Engineer: The target is a STAS domain-containing protein from Pseudoalteromonas: MIGHGKISCTWQSNILHLNVFGPFNVIGVKSAFEELKKQATICSQDTWYRIDVIDEQTLGCPEVMKIIGQTYVWSLENNCQMIAIVCANRVQLSLLNAFIEKSGLNIRAFTNQEEAIATLHNLSTQRG

The starting binder is a nanobody, numbered sequentially along its chain: EVQLVESGGGLVQAGGSLRLSCVASGIGAILINLAWYRQPPGNERDWVATIFLKKEDYADSVKGRFTVSRDNAKNTLYLQMNSLEPEDTATYYCWDAFEDIWGQGTLVTVSS

The predicted pose of the binder on its target:
């Protein structure tokens, strides 16, 4: 089976920007997870932040959603201080807010990319 | 669906050690907030330890003797139990707080 879905990673200071392009199958989301780990390991700073800009097709079947959740846990366990998720629509915002509340993970969902970037930038400069 | 299976229980003499494992399987096994509980014979289920990301927390009665840990690659939660006392005799359960799912338990008996 061929993997579907991809991510594009860019560092700006200690903020890792992910552009996320669905739809994902399991092979594709596992491959994206490995790419995320590789990019995060390249960062020279001890602490970092993550911003995901997801498209309308990113959130998929339960198994894909599970692996996406595992990427959040991995990041937060590996010195990521906060994750911002920029949703493509209000349905995604509602689903992610429910997950965030239930999980207690340090994640915040947005519908505005500039607001998400400003939030993380402010936190990053305050810490140093 | 997520399923949890504990193992590693058994009979051990006071002062001994055991390591319990809890293997998580199935769709939705994110392993965010995991805990160990125990139920002594004839008593209520008591909290033992929690692990949330890398943060560990312990009941006063087990601090310094028990260590919780997690291996995400194996989807496994561990409880290392040292310096066991007869009062540690119980059925030990793992709990995935995010999914609100319990394992079936593993019996630990500590003889004097």
């Amino acid at each position: 089976m061929i993997g579907h879905g991809k991510i594009s990673c860019t560092w700006q200071s200690n903020i890792l920007h992910l552009n996320v392009f669905g739809p994902f199958n399991v092979i594709g989301v596992k491959s994206a997870f490995e790419e995320l780990k590789k990019q995060a390991t390249i960062c020279s700073q001890d602490t970092w932040y993550r911003i995901d800009v997801i498209d309308e097709q990113t959130l998929g079947c339960p198994e894909v959603m599970k692996i996406i959740g595992q990427t959040y846990v991995w990041s937060l366990e590996n010195n990521c201080q906060m994750i911002a998720i920029v949703c493509a629509n209000r349905v995604q915002l509602s689903l992610l807010n429910a997950f965030i509340e239930k999980s207690g993970l340090n994640i915040r969902a947005f519908t505005n990319q500039e607001e998400a970037i400003a939030t993380l930038h402010n936190l990053s400069t305050q810490r140093g | 669906e997520v399923q949890l299976v504990e193992s590693g229980g058994g009979l051990v003499q006071a002062g001994g050690s055991l390591r319990l494992s809890c293997v998580a399987s199935g769709i939705g096994a994110i392993l965010i907030n995991l805990a160990w509980y125990r139920q002594p014979p004839g008593n209520e289920r008591d909290w033992v330890a929690t692990i949330f990301l890398k943060k560990e927390d312990y009941a006063d009665s087990v601090k310094g003797r028990f260590t919780v840990s997690r291996d995400n690659a194996k989807n496994t939660l561990y409880l290392q139990m040292n310096s066991l006392e007869p009062e540690d005799t119980a059925t030990y359960y793992c709990w995935d707080a995010f999914e609100d799912i319990w394992g079936q338990g593993t019996l630990v008996t500590v003889s004097s």

Analyst: Every structure and effect here is computed, not measured, and comes from comparing predicted interfaces.

Engineer: The first trial pairs p.Gly26Ser in the binder's CDR1 with p.Phe52Leu in CDR2. Gly26 has no steady contact, while Phe52 rests against target Leu105. What happens?

Analyst: The pair is predicted to weaken binding greatly, and no reliable complex emerges. Leucine may be too small to replace the ring, or the loop may need glycine's flexibility. The starting sequence remains the working design.

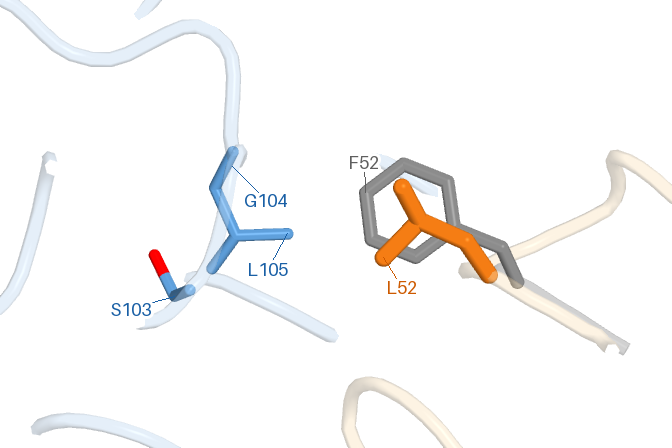
The binder's p.Phe52Leu near target Gly104 and Leu105, with the old side chain gray, the new one orange and target residues blue. Only one of the repeated predictions is pictured each time, with dashes for its possible hydrogen bonds; the text goes by what most predictions agree on, which may be fewer bonds.

Engineer: Next come p.Ile27Tyr and p.Phe98Leu. Ile27 touches target Glu63. Phe98, in CDR3, lies against target Phe99, Lys102 and Ser103, with a backbone hydrogen bond to Lys102.

Analyst: This variant underperforms in silico. Tyr27 still meets Glu63, and binder Ile32 gains target Val73, but Leu98 loses Phe99 and the hydrogen bond. Lost contact between aromatic rings is a plausible cause.

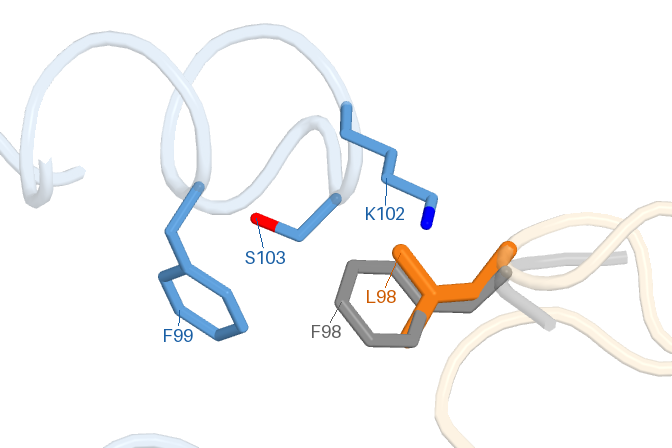
The binder's p.Phe98Leu beside target Phe99, Lys102 and Ser103.

Engineer: What about p.Phe52Leu with p.Phe98Tyr, changing the rings that meet target Leu105 and Phe99, respectively?

Analyst: Together they are predicted to impair binding severely, leaving the binder's placement uncertain. Both trials containing Leu52 fare badly, which casts suspicion on it, though neither isolates it.

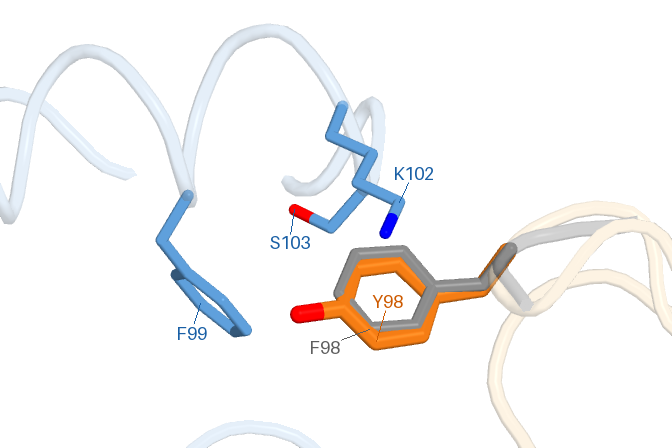
The binder's p.Phe98Tyr near target Phe99, Lys102 and Ser103.

Engineer: Now p.Ala29Tyr and p.Phe98Ile. Ala29 hydrogen-bonds through its backbone to target Gln70, and Phe98 still sits against target Phe99.

Analyst: The variant underperforms badly in silico, with no dependable binding arrangement. A bulky tyrosine could crowd the backbone's approach to Gln70, and branched isoleucine is a poor copy of a flat ring.

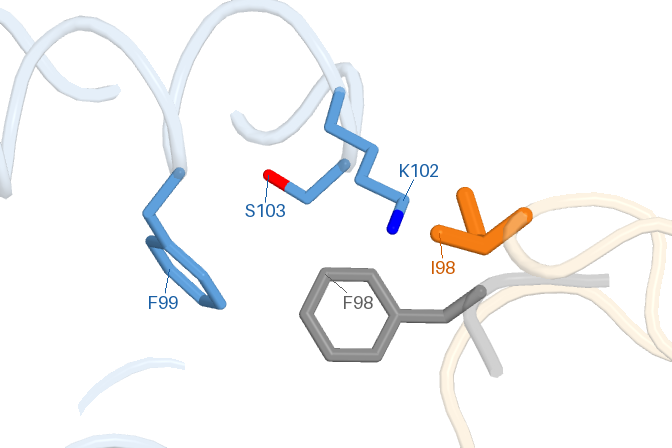
The binder's p.Phe98Ile near target Phe99, Lys102 and Ser103.

Engineer: In CDR2, take p.Lys54Arg and p.Glu56Thr. Lys54 touches target Glu77 and hydrogen-bonds to its backbone, while Glu56 has no lasting contact.

Analyst: Predicted binding is essentially unchanged. Arg54, also long and positive, makes the same contacts, and Thr56 stays unengaged. Neither is carried forward.

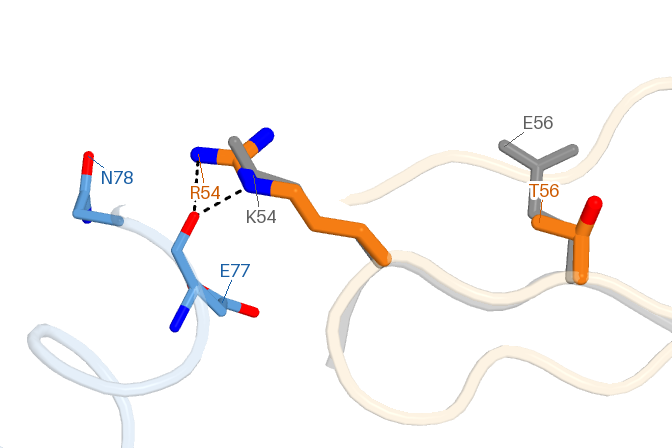
The binder's p.Lys54Arg and p.Glu56Thr, with target Glu77 and Asn78.

Engineer: How do p.Gly26Arg and p.Ile30Asp fare? Gly26 is free of the target, and Ile30 leans on target Lys66 and Gly69.

Analyst: They are predicted to weaken binding sharply, and the complex cannot be placed with confidence. Burying aspartate's charge against the helix is probably costly, even near a lysine, although Arg26 may contribute.

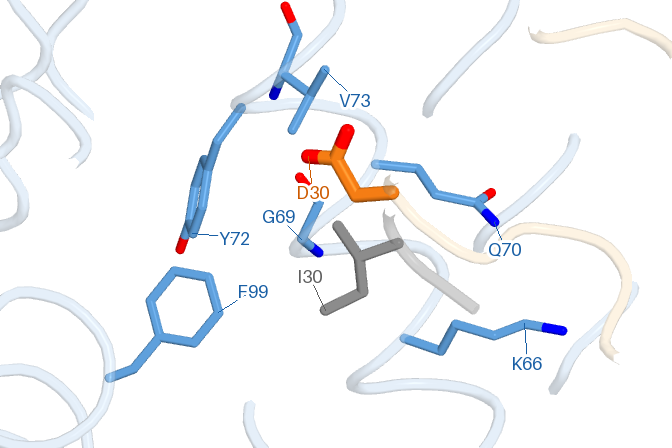
The binder's p.Ile30Asp, overlaid on the earlier pose, near target Lys66, Gly69 and Phe99.

Engineer: Another trial combines p.Ile30Met with p.Phe98Tyr. Ile30 covers target Lys66 and Gly69, and Phe98 covers target Phe99, Lys102 and Ser103.

Analyst: This combination is predicted to improve binding and becomes the working design. Met30 trades Lys66 for Phe99 while keeping Gly69. Tyr98 retains the ring's neighbours, though not the backbone hydrogen bond here. Flexible methionine may reach farther into the hydrophobic patch, but the credit cannot be divided. Tyr98's presence also adds to the suspicion of Leu52, its earlier partner.

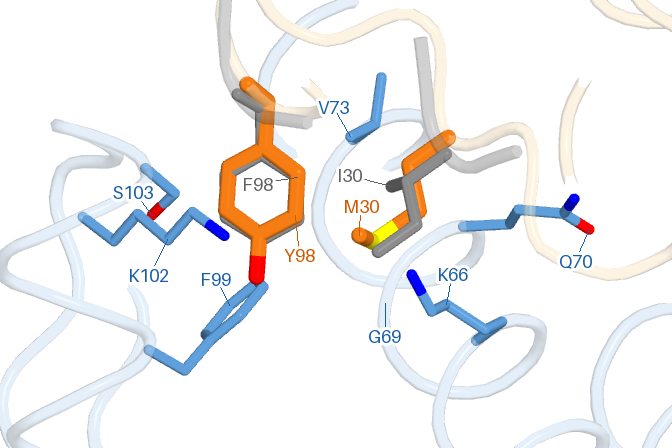
The binder's p.Ile30Met and p.Phe98Tyr near target Gly69, Phe99, Lys102 and Ser103.

Engineer: And p.Tyr98Gln alone, replacing the ring that lies on target Phe99, Lys102 and Ser103?

Analyst: A large loss of binding is predicted, with no convincing pose. Glutamine offers hydrogen bonds but no broad nonpolar face, which this patch seems to need.

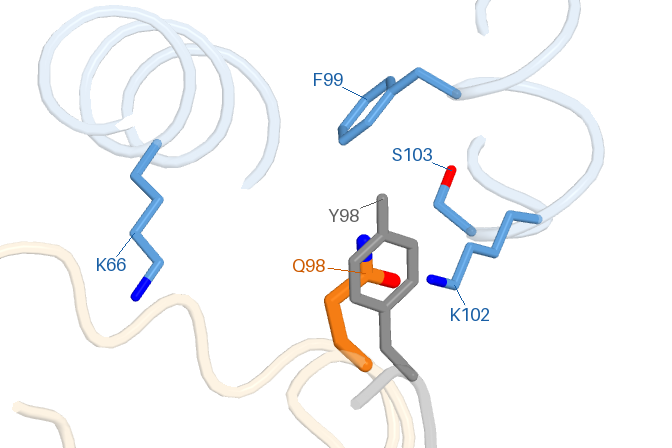
The binder's p.Tyr98Gln near target Phe99, Lys102 and Ser103.

Engineer: Consider p.Tyr98Phe with p.Glu99Tyr. Tyr98 occupies that same patch, and the binder's Glu99 now forms a salt bridge with target Lys66.

Analyst: In silico, the pair underperforms by a wide margin. Phe98 keeps the packing and regains the hydrogen bond to Lys102, while Tyr99 merely touches Lys66. The missing charge pair is the likelier explanation, though both positions change.

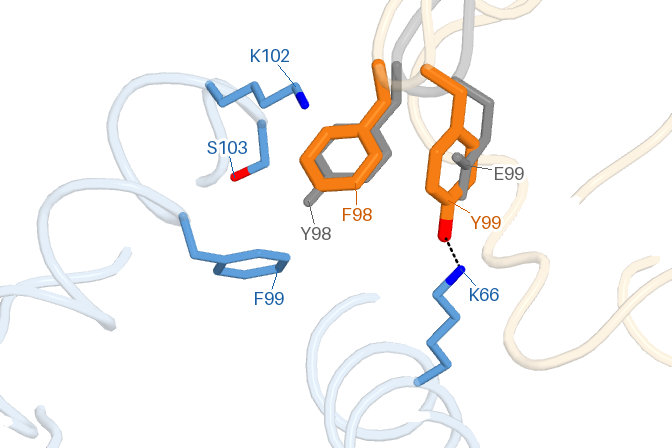
The binder's p.Tyr98Phe and p.Glu99Tyr near target Lys66, Phe99 and Lys102.

Engineer: What does p.Tyr98Trp do, putting a larger ring where tyrosine meets target Phe99, Lys102 and Ser103?

Analyst: It is predicted to impair binding heavily. Trp98 touches the same residues, but binder Ile32 shifts from target Phe99 to Val73. The extra bulk may disturb neighbouring packing, so being aromatic is apparently not enough.

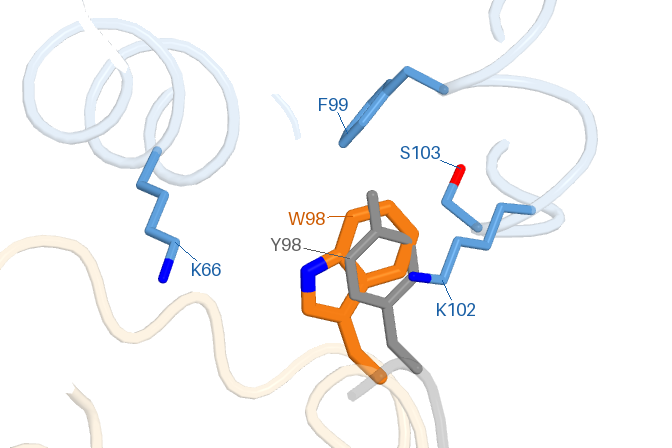
The binder's p.Tyr98Trp beside target Phe99, Lys102 and Ser103.

Engineer: Next are p.Ile32Leu and p.Glu99Lys. Ile32 nestles against target Phe99 and Leu105, and binder Glu99 pairs with target Lys66.

Analyst: These are predicted to weaken binding drastically, and no trustworthy pose remains. Lys99 would put a positive charge opposite Lys66, turning attraction into repulsion. Leucine's different branching may matter too.

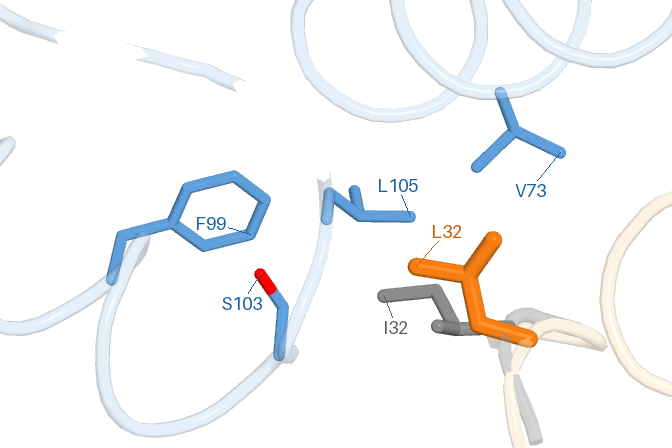
The binder's p.Ile32Leu, overlaid on the earlier pose, near target Phe99 and Leu105.

Engineer: Then p.Gly28Ser, at a CDR1 position that only grazes target Lys66?

Analyst: It underperforms greatly in silico, without a settled binding position. So faint a contact doesn't explain that. Serine may restrict the loop while adding little useful surface.

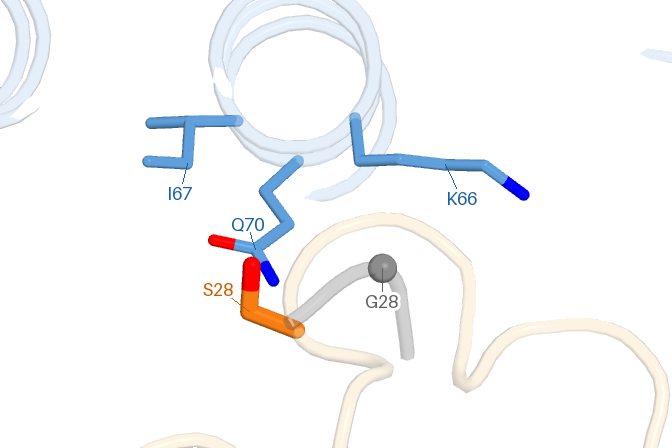
The binder's p.Gly28Ser, overlaid on the earlier pose, near target Lys66, Ile67 and Gln70.

Engineer: In CDR2, Leu53 sits against target Val73, Leu76, Glu77 and Leu105. What comes of p.Leu53Ile?

Analyst: It is predicted to strengthen binding and joins the working design. Ile53 keeps the same partners, and binder Lys54 gains a hydrogen bond to target Asn79. Branching closer to the backbone may fit this largely hydrophobic site better and reposition the neighbouring lysine.

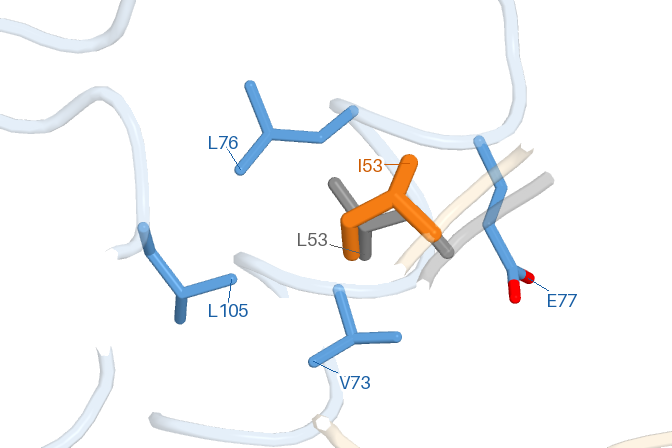
The binder's p.Leu53Ile among target Val73, Leu76, Glu77 and Leu105.

Engineer: How about p.Leu31Arg, where the CDR1 leucine just brushes target Val73?

Analyst: The mutation is predicted to impair binding severely, leaving the docking unresolved. The contacts offer little explanation. Leucine might support the loop's shape, or arginine's charge might be unwelcome near target Lys66.

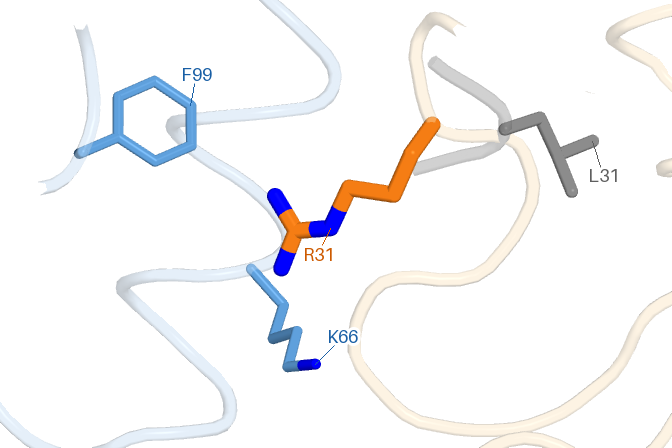
The binder's p.Leu31Arg, overlaid on the earlier pose, with target Lys66 and Phe99.

Engineer: Now p.Gly28Phe with p.Ala97Lys. Gly28 skims target Lys66 and Gln70, and Ala97 in CDR3 has no steady contact.

Analyst: This pair outperforms the working design in silico, and both mutations are carried forward. Phe28 spreads over target Val26, Glu63, Lys66 and Ile67, while binder Ile27 gives up Glu63. Lys97 makes no lasting contact. The ring probably supplies the gain by burying nonpolar surface that neither glycine nor serine could cover, though it isn't isolated.

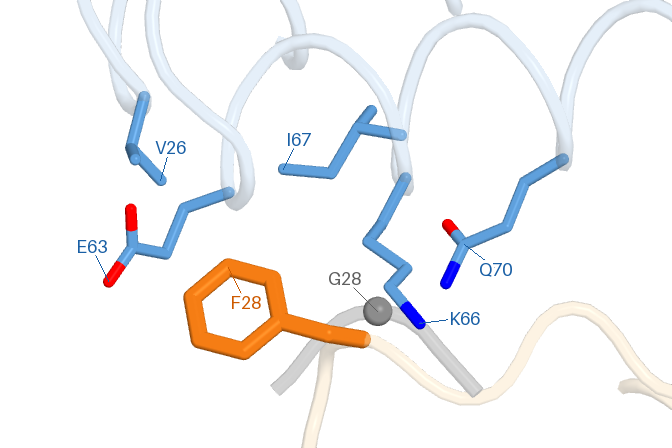
The binder's p.Gly28Phe near target Val26, Glu63, Lys66 and Ile67.

Engineer: What follows from p.Phe28Tyr and p.Ile32Lys? Phe28 holds that patch around target Val26 and Ile67, and Ile32 contacts target Phe99, Ser103 and Leu105.

Analyst: Binding is predicted to weaken steeply, with no credible complex. Lysine would bring charge into a hydrophobic cluster, and tyrosine's hydroxyl might also lack a partner. Either could be responsible.

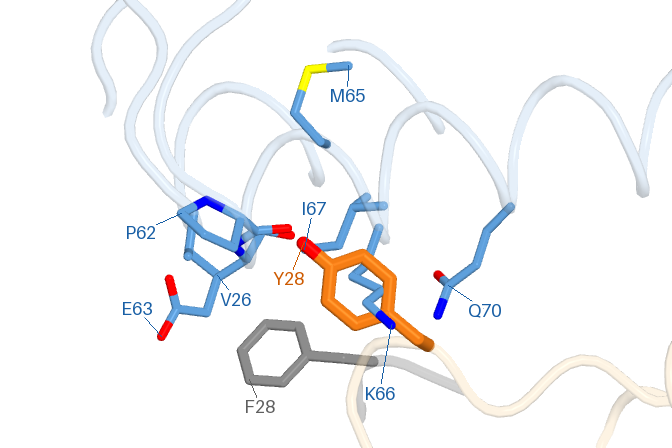
The binder's p.Phe28Tyr, overlaid on the earlier pose, near target Val26, Glu63, Lys66 and Ile67.

Engineer: Take p.Phe28Gly and p.Tyr98Phe. Phe28 covers target Val26 and Ile67, while Tyr98 lies on target Phe99 and by now has the backbone hydrogen bond to Lys102.

Analyst: The double reversion underperforms in silico. Phe98 preserves tyrosine's contacts, but Gly28 only skirts target Lys66 and Gln70, and binder Ile27 returns to Glu63. With Lys97 still present, this supports the ring at position 28 as the source of the earlier gain, though the lost hydroxyl could count too.

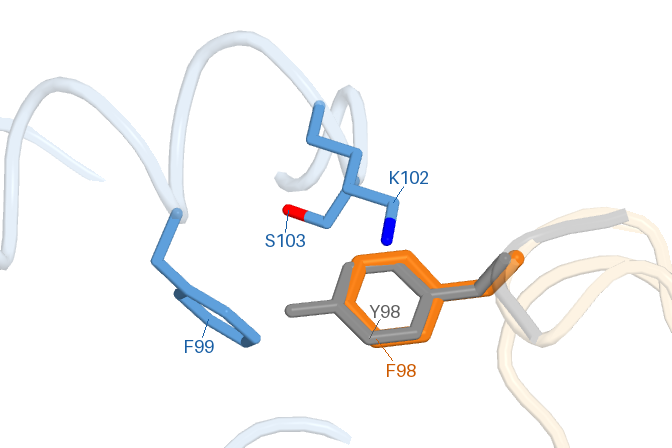
The binder's p.Tyr98Phe beside target Phe99, Lys102 and Ser103.

Engineer: And p.Phe28Leu with p.Tyr98Ala, replacing the rings on the target's Val26 and Phe99 patches?

Analyst: They are predicted to impair binding greatly. Leu28 reaches only target Pro62, and Ala98 only Lys102. The binder's Ala29 loses its hydrogen bond to Gln70, Ile53 leaves Val73, and Glu99 switches its salt bridge from Lys66 to Lys102. Without both rings as anchors, the whole binder seems to shift.

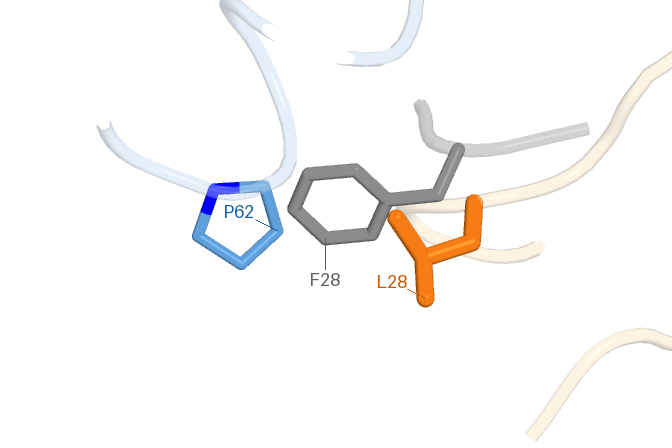
The binder's p.Phe28Leu near target Pro62, with the old binder overlaid on the new pose.

Engineer: Which design is best overall?

Analyst: The one carrying p.Gly28Phe, p.Ile30Met, p.Leu53Ile, p.Ala97Lys and p.Phe98Tyr. It far outperforms the start in silico, with a confidently predicted interface, although real binding remains unknown.

Its sequence is: EVQLVESGGGLVQAGGSLRLSCVASGIFAMLINLAWYRQPPGNERDWVATIFIKKEDYADSVKGRFTVSRDNAKNTLYLQMNSLEPEDTATYYCWDKYEDIWGQGTLVTVSS

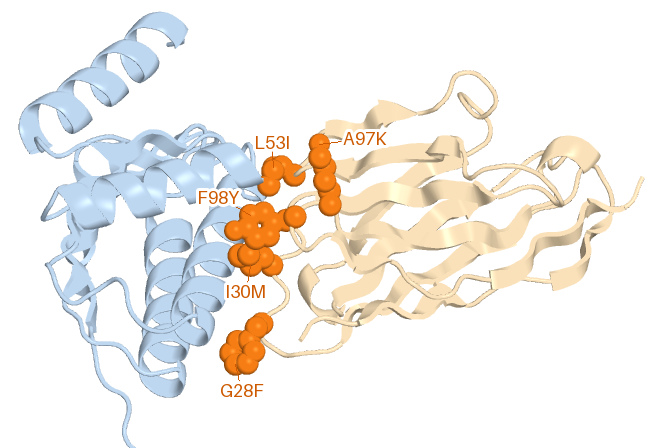
The final complex, with the target pale blue, the binder pale orange and side chains that differ from the start as orange spheres.

Engineer: What does this target want from a binder?

Analyst: The predictions favor hydrophobic side chains of well-matched shape. Binder Phe28 covers the target's Val26 and Ile67 patch, and Tyr98 lies on target Phe99, Lys102 and Ser103, where phenylalanine makes similar contacts. Binder Met30 and Ile32 also meet target Phe99, while Ile32, Phe52 and Ile53 gather around target Leu105.

Polar contacts complete the modelled interface. The binder's acidic Glu99 pairs with target Lys66, and the backbone at positions 27 and 29 hydrogen-bonds to target Gln70. Binder Lys54 reaches target Asn79, while framework Arg70 and Asn72 hold target Glu77.

Single mutations argue against serine at binder position 28, arginine at 31, and glutamine or tryptophan at 98. Paired mutations suggest, less firmly, avoiding charge at 30 or 32, bulk at 29, leucine at 52, nonaromatic residues at 98, and loss of the acid at 99.